# Mutating a minibinder against an SRPBCC family protein

The target was an SRPBCC family protein from Actinomycetota.

Target sequence: MNPVTVNTTIARPREEVFDYLVDIANMSEYTDHFLSGWHLTRENSRGKGAGARFRIGAPMNRFDWSDLIYVDTEQPHRIVARGAGGKMNRVKAMSVLTLTQAAGGSTRVEWTWQTVPSKMSDRLLEIVGGKGWWKRKMNRSVRRMKTILEQDRGRGERVTVAGG

Starting minibinder: SMSLAEKMAFVRLFYDEYKNGNISDDDVVEVVEGAIAYIAEPAEEMAAGDGDDDDDDEAREELRKNIQAIAYLRRLLQQ

Predicted structure:
């Protein structure tokens, strides 16, 4: 899938926004409208090496369980994650969060998602609906980030620790 | 975003690969049923949401292209 980018401006300092986003345990709070069953796969949830699993609520359950790992973080402005999903991890993914300063001490958040499907059927599904689906879900997520950080409300489900 | 012509060209390529035995029947079913489900969802979200008029126009045009592209695939599968 060609990259999908969504954005919002959050009336909070960039360091505060980064501190929230760099903890992968918080991702469930702004994504549970389409990513569910979140659990941590690593002991540490913050920064490089943090990881989690979740189910993607896409049609036909085509992704099933997916993994995400933060592979690079640059405080206070950049978080890079690598992911894989679907049966036998047939779809690879990259996520980039970029934070820049905006007017009045606000933060512009850009969230980019890109997939590299291994099957032609997955590529066609992205073309005839999947890319739009991702963009709509991600747009809702950045609006939820804004509400959570500006108003301290609207948090979704909390992540669990795998293996108890 | 992809034009309708670009989407149609990829649909034809997909169908040709299916005819050549490189795409399974199960994968074709997944594409057809998945695309129908993707088409159905935007109507529900547009009815519930307060999106901007420009966002709605873009979403309606993308939906129109996707409907036509999957209809084309279904016609190819019937021949």
């Amino acid at each position: 899938m060609n990259p999908v980018t969504v954005n919002t401006t959050i009336a909070r300092p960039r360091e505060e926004v980064f501190d929230y986003l760099v903890d992968i345990a918080n991702m469930s709070e702004y994504t549970d409208h389409f990513l569910s069953g979140w659990h941590l796969t690593r002991e540490n949830s913050r920064g490089k090496g943090a990881g989690a699993r979740f189910r993607i609520g896409a049609p036909m359950n085509r992704f099933d369980w997916s993994d995400l790992i933060y592979v690079d973080t640059e405080q206070p402005h950049r978080i890079v994650a690598r992911g894989a999903g679907g049966k036998m991890n047939r779809v690879k993914a990259m996520s980039v969060l970029t934070l820049t300063q905006a007017a009045g001490g606000s933060t512009r958040v850009e969230w980019t998602w890109q997939t590299v499907p291994s099957k032609m059927s997955d590529r066609l599904l992205e073309i005839v609906g999947g890319k739009g689906w991702w963009k709509r879900k991600m747009n809702r997520s950045v609006r939820r980030m804004k509400t959570i950080l500006e108003q301290d409300r609207g948090r979704g489900e909390r992540v669990t620790v795998a293996g108890g | 975003s992809m034009s309708l012509a670009e989407k149609m060209a990829f649909v034809r390529l997909f169908y040709d690969e299916y005819k050549n035995g490189n795409i399974s029947d199960d994968d074709v079913v997944e594409v057809v049923e998945g695309a129908i489900a993707y088409i159905a969802e935007p109507a529900e979200e547009m009815a519930a949401g307060d999106g901007d008029d420009d966002d709605d126009d873009e979403a309606r045009e993308e939906l129109r292209k996707n409907i036509q592209a999957i209809a084309y695939l279904r016609r190819l599968l019937q021949q």

All structures and binding effects here were predicted by evaluating computer models of the interface, and none was measured.

## The binder's first helix and its loops

In trial 1, the variant with phenylalanine 10 to tyrosine and phenylalanine 14 to methionine was predicted to bind far worse than the start, which remained the working design. Both rings, on the first helix, had rested against target Met120 and Leu124, with Phe10 also reaching Arg123 and Ile127, and Phe14 reaching Ser121. The variant could not be placed reliably on the target. This largely hydrophobic patch may have disliked the added hydroxyl, the lost ring or both.

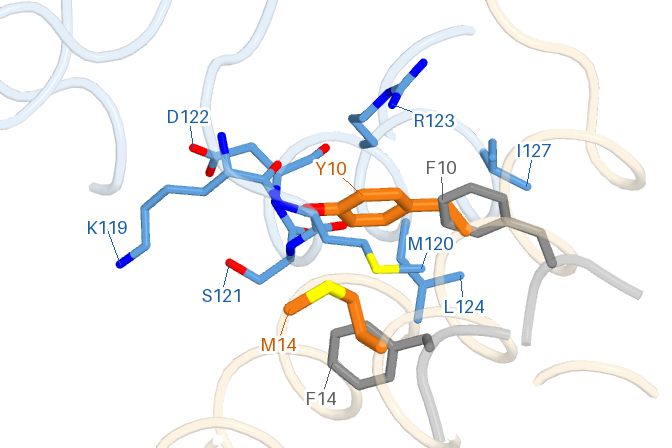
Phenylalanine 10 to tyrosine and phenylalanine 14 to methionine, overlaid on the earlier pose near target Met120, Leu124 and Ile127, with old side chains gray, new ones orange and target residues blue. Dashes in these pictures mark polar contacts in a single prediction; a bond that most other predictions lack is treated as absent in the text.

Trial 2 changed glycine 51 to leucine, and this variant could well be expected to bind as tightly as the working design. The loop glycine had no steady partner, whereas leucine leaned on target Arg136. Covering part of a flexible, charged side chain was perhaps worth little, and the mutation was dropped.

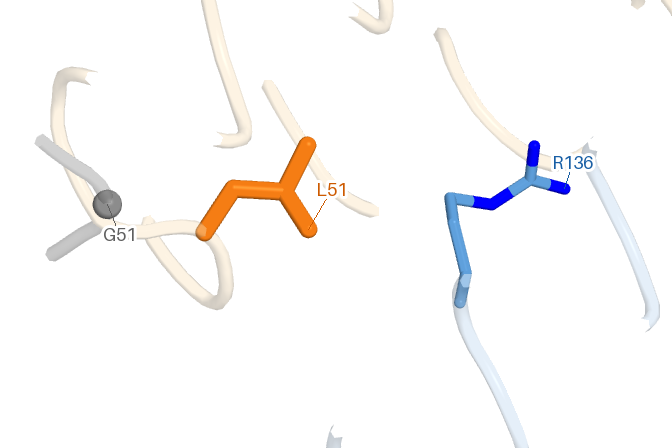
Glycine 51 to leucine, beside target Arg136.

In trial 3, isoleucine 23 to valine was essentially neutral for predicted binding. Isoleucine had reached target Met120 from the loop after the first helix, and valine, one carbon smaller, lost that steady contact. Binder Phe10, Phe14 and Glu17 also covered Met120, which may have made the loss cheap. Isoleucine stayed.

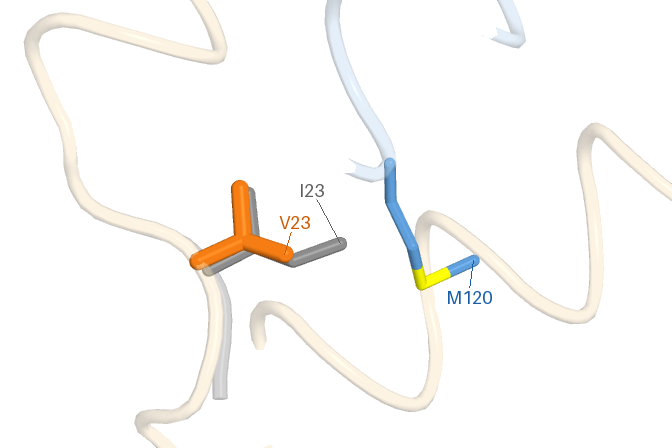
Isoleucine 23 to valine, beside target Met120.

## Around target Arg136 and Arg143

With methionine 46 to isoleucine, trial 4 likely ranked above the working design in predicted binding, and the mutation was kept. Methionine, on the second helix, had made no steady contact, and isoleucine only grazed target Arg136. Elsewhere, binder Asp52 settled against target Arg143, and binder Asp55 and Asp56 formed salt bridges to Arg143 and Arg136 respectively, while binder Pro42 loosened from Arg136. The benefit may have been indirect, through repositioning of this acidic stretch.

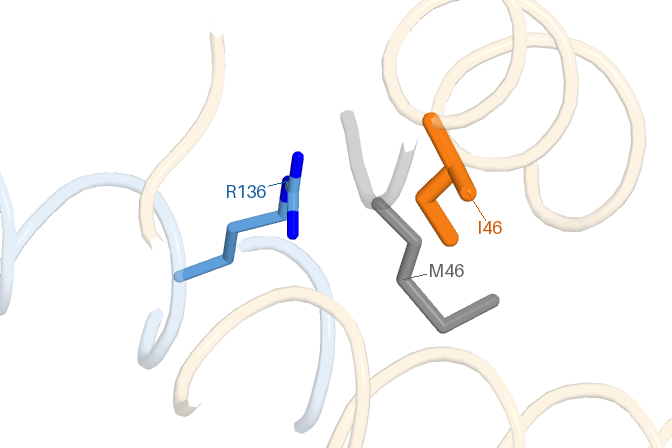
Methionine 46 to isoleucine, beside target Arg136.

The aspartate 56 to serine variant of trial 5 was predicted to bind worse and was discarded. Serine, being uncharged, could not keep this third-helix position's salt bridge to target Arg136. Binder Glu45 also lost its bridge to Arg136, and binder Asp52 and Asp55 lost their grip on target Arg143. Renewed contacts from binder Glu41 and Pro42 to Arg136 apparently did not compensate.

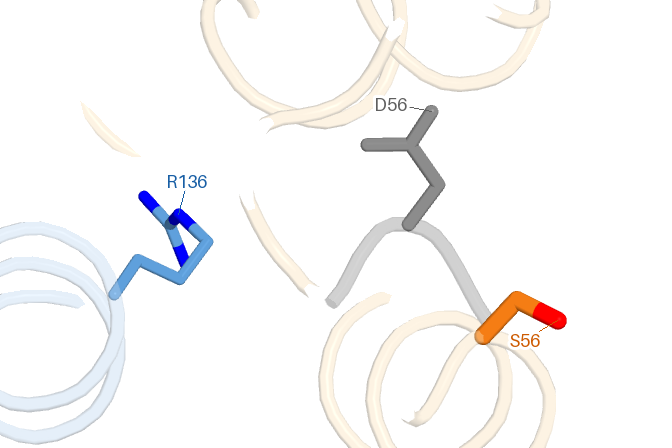
Aspartate 56 to serine, beside target Arg136.

Trial 6 combined proline 42 to alanine with aspartate 55 to leucine, and the model suggested it might well bind more tightly than the working design. Both mutations were carried forward. Position 42 only brushed target Arg136 before and after, though alanine generally suits a helix better than proline. At 55, on the third helix, packing against target Asn139 replaced a salt bridge to Arg143 and a backbone hydrogen bond with Arg136.

Binder Ala35 and Ala37 gained contacts with target Val128 and Met60 respectively, while binder Asp52, Asp56 and Glu58 lost contacts with basic target residues. A better-seated second helix was one possible explanation, but the trial did not separate the two mutations.

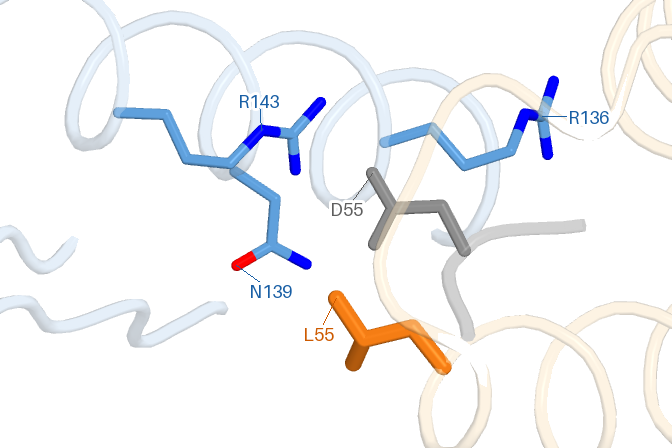
Aspartate 55 to leucine, among target Arg136, Asn139 and Arg143.

Applied to the new working design in trial 7, leucine 55 to asparagine left predicted binding about the same. Leucine had lain against target Asn139, while asparagine only skimmed Asn139 and Arg143. Leucine stayed, although its packing seemed to contribute little.

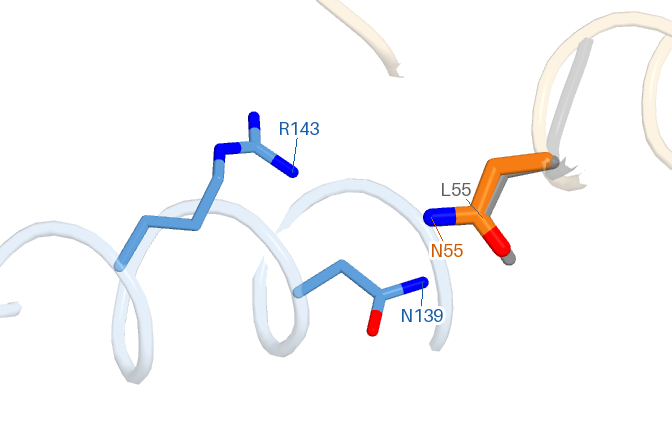
Leucine 55 to asparagine, near target Asn139 and Arg143.

With aspartate 50 to isoleucine, trial 8 likely fell far below the working design in predicted binding and was rejected. The loop aspartate had made only glancing contact with target Arg140 and Arg143, and isoleucine found no steady partner. On the first helix, binder Lys7 traded its hydrogen bond to the target Ile127 backbone for contact with Val128, and binder Phe10 came off target Met120 and Arg123. The aspartate may have supported the loop's shape or the overall pose, since its direct contacts hardly explained so large a loss.

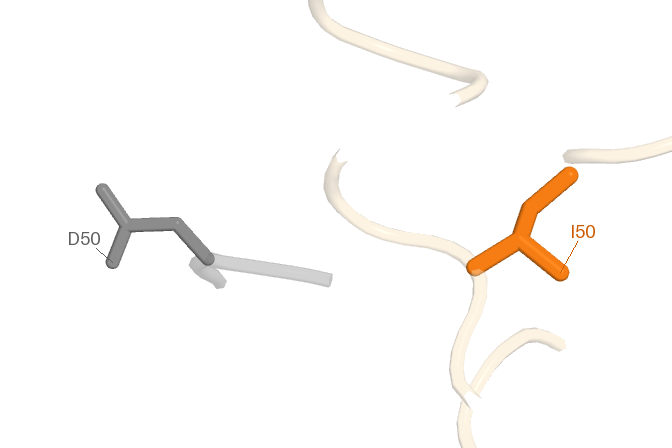
Aspartate 50 to isoleucine, with the old binder overlaid on the new pose and no target residue near enough to draw.

## Along the binder's helices and their connections

The alanine 43 to lysine variant of trial 9 was predicted to bind about as well as the working design and was not kept. Neither side chain engaged the target steadily from this spot on the second helix, which probably left room for the added length and charge.

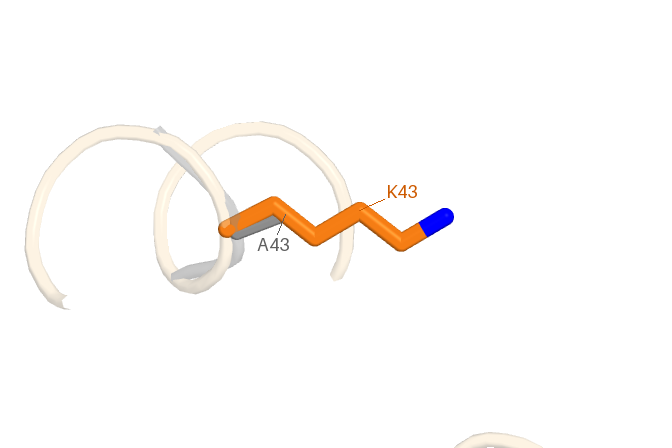
Alanine 43 to lysine, with no target residue near enough to draw.

Trial 10 paired isoleucine 23 to valine with glycine 51 to aspartate, and the pair could well be expected to match the working design's affinity. Valine kept only a faint touch on target Met120. Aspartate turned a marginal contact with target Arg143 into a salt bridge, and binder Glu30 met target Leu125. Despite the complementary charges there was no net gain, and neither mutation was adopted.

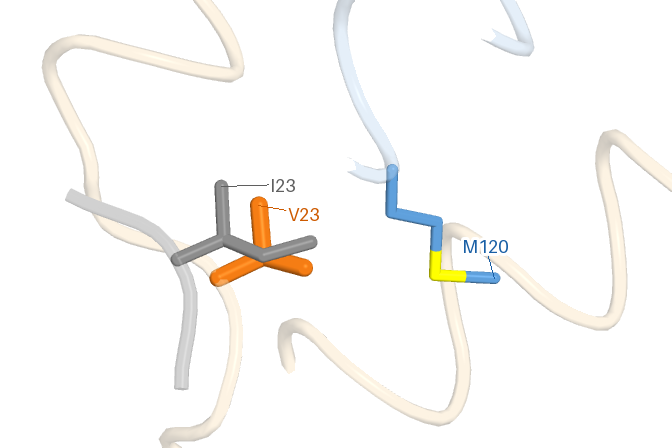
Isoleucine 23 to valine, next to target Met120.

In trial 11, leucine 13 to methionine with alanine 35 to phenylalanine strongly disfavored predicted binding, and both were dropped. Position 13, on the first helix, still lay against target Met120, and position 35, on the second, against target Val128. Binder Glu45 added packing against target Arg136. The contacts did not explain the loss, although a ring in place of a methyl group could have crowded the interface.

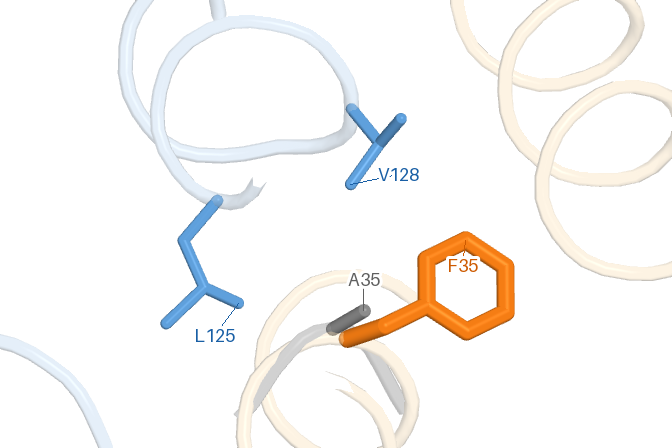
Alanine 35 to phenylalanine, beside target Leu125 and Val128.

With alanine 43 to glutamate and leucine 55 to aspartate, trial 12 likely ranked alongside the working design in predicted binding and did not replace it. Position 43 again had no steady partner. Aspartate exchanged packing on target Asn139 for the earlier salt bridge to Arg143, and binder Glu58 settled against target Lys135. This harmless reversal hinted that Ala42 mattered more in trial 6, though the accompanying glutamate prevented a clean comparison.

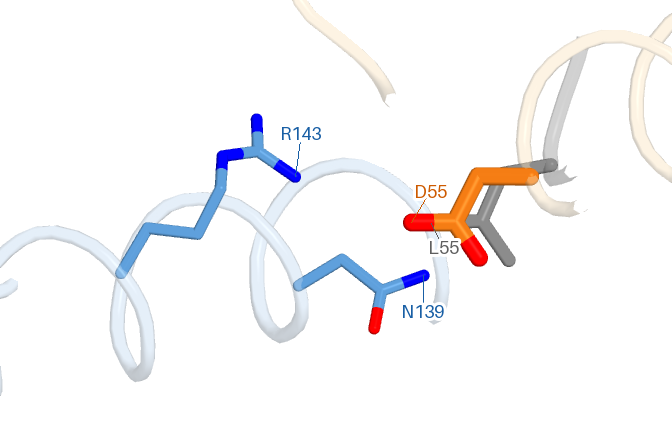
Leucine 55 to aspartate, near target Asn139 and Arg143.

## From the binder's second helix into the third

Trial 13's variant, tyrosine 38 to asparagine with alanine 42 to leucine, was predicted to bind far worse and was discarded. Tyrosine had spanned target Pro59, Leu125, Gly129, Gly130 and Trp133. Asparagine kept only Gly129 and added a hydrogen bond to the target Val128 backbone, while leucine made fuller contact with target Arg136. Binder Asn66 lost its own bond to that backbone, and binder Glu58 its salt bridge to target Lys135. Losing the broad aromatic surface was a plausible cause, though not an isolated one.

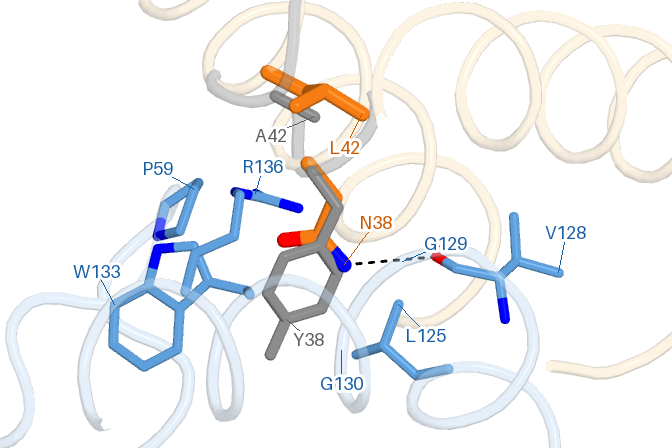
Tyrosine 38 to asparagine and alanine 42 to leucine, among target Pro59, Leu125, Val128, Trp133 and Arg136.

Taken alone in trial 14, aspartate 50 to serine could well be expected to bind far less tightly than the working design, so aspartate stayed. The light contacts with target Arg140 and Arg143 went, and binder Lys7 and Phe10 shifted as in trial 8. New contacts, including a hydrogen bond from binder Tyr38 to target Arg62, did not rescue it. Since small, polar serine fared like hydrophobic isoleucine, the missing carboxylate was the likelier problem.

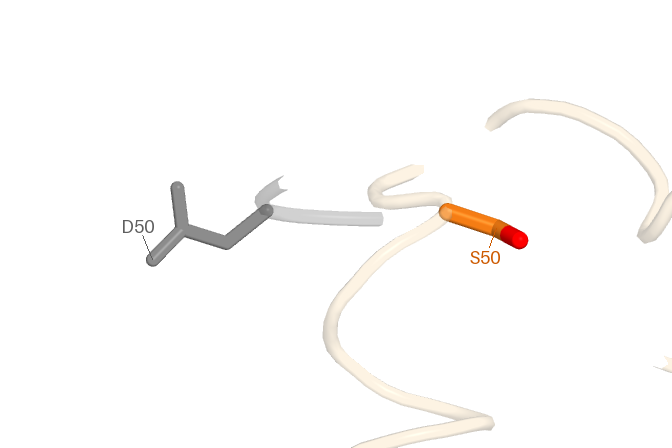
Aspartate 50 to serine, with the old binder overlaid on the new pose and no target residue close enough to show.

In trial 15, glutamate 33 to tyrosine with alanine 42 to glycine strongly disfavored modelled binding, and neither was kept. Tyrosine made fuller contact with target Met60 than glutamate had, and glycine, like alanine, only grazed target Arg136. However, binder Lys7 again lost its hydrogen bond to target Ile127, and binder Phe10 left target Met120 and Arg123. Glycine may have loosened the second helix, or the new ring may have altered the pose.

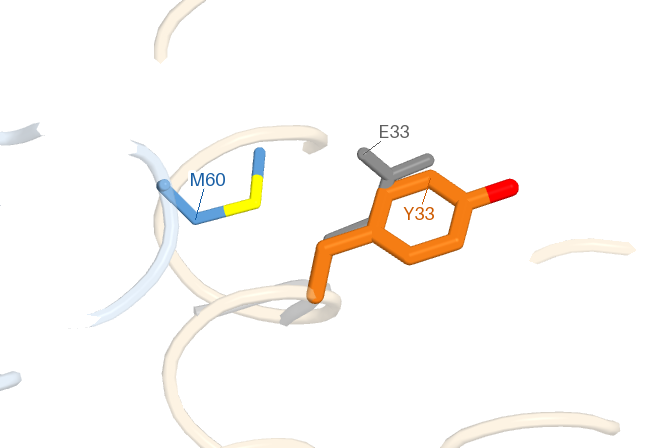
Glutamate 33 to tyrosine, beside target Met60.

With lysine 7 to arginine and tyrosine 38 to asparagine, trial 16 likely ranked far below the working design in predicted binding and was rejected. Arginine preserved lysine's packing and hydrogen bond at target Ile127. Asparagine retained only target Gly129, while binder Ala37 left target Met60 and binder Asn66 lost its hydrogen bond to target Val128. Together with trial 13, this pointed toward the missing tyrosine, although it was never mutated alone.

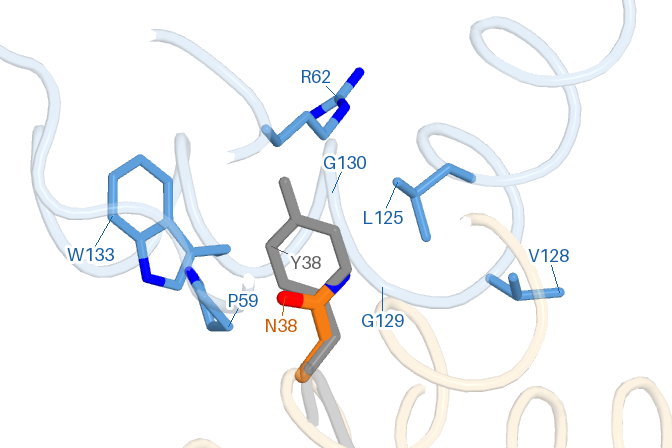
Tyrosine 38 to asparagine, among target Pro59, Leu125, Gly129 and Trp133.

The leucine 55 to tyrosine variant of trial 17 was predicted to bind about as well as the working design, so leucine stayed. Tyrosine kept the contact with target Asn139, lay against Arg136 and hydrogen-bonded to its backbone, while binder Glu30 reached target Leu125. The extra contacts brought no clear benefit, consistent with a tolerant position.

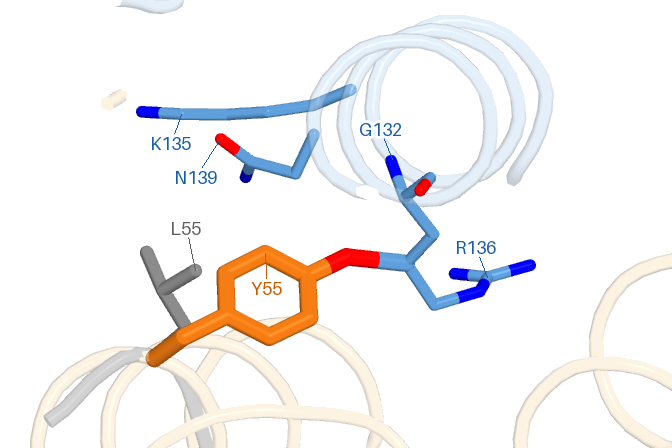
Leucine 55 to tyrosine, near target Lys135, Arg136 and Asn139.

## The interface as a whole

The best design came from trial 6 and carried methionine 46 to isoleucine, proline 42 to alanine and aspartate 55 to leucine. It was predicted to bind far better than the start, with a confidently modelled interface.

Final sequence: SMSLAEKMAFVRLFYDEYKNGNISDDDVVEVVEGAIAYIAEAAEEIAAGDGDDDLDDEAREELRKNIQAIAYLRRLLQQ

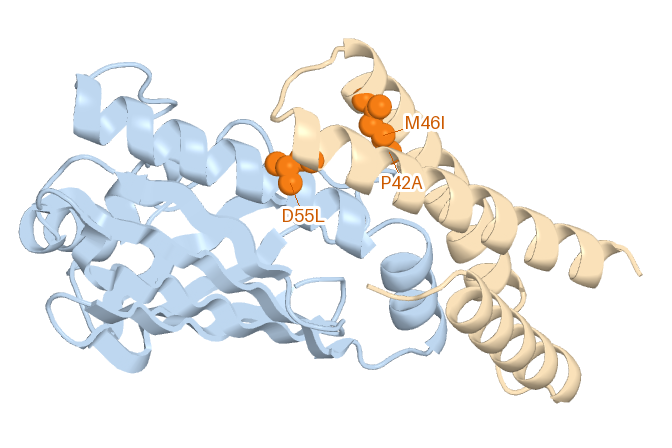
The final complex, with the target pale blue, the binder pale orange and side chains that differ from the start as orange spheres.

The predictions favored aromatic cover for the target's hydrophobic surface: binder Phe10 and Phe14 over target Met120 and Leu124, and binder Tyr38 between target Pro59 and Trp133. They also favored keeping binder Ala35 small against target Val128, and a helix-friendly alanine at binder position 42. All of these readings rested on paired mutations. Isoleucine at binder position 46 helped by itself, probably indirectly.

Near the target's basic residues, the predictions favored keeping binder Asp50 and Asp56, although neither held a firm contact in the final model. Salt bridges came from binder Asp27, Glu30, Glu41, Glu45 and Glu58, which were never mutated. Binder positions 23, 43, 51 and 55 tolerated the alternatives tried, and extra contacts there earned little. The changes to avoid, by these predictions, were removing the charge at 50 or 56 and, less certainly, replacing the interface aromatics, adding bulk at 35, or combining a ring at 33 with glycine at 42.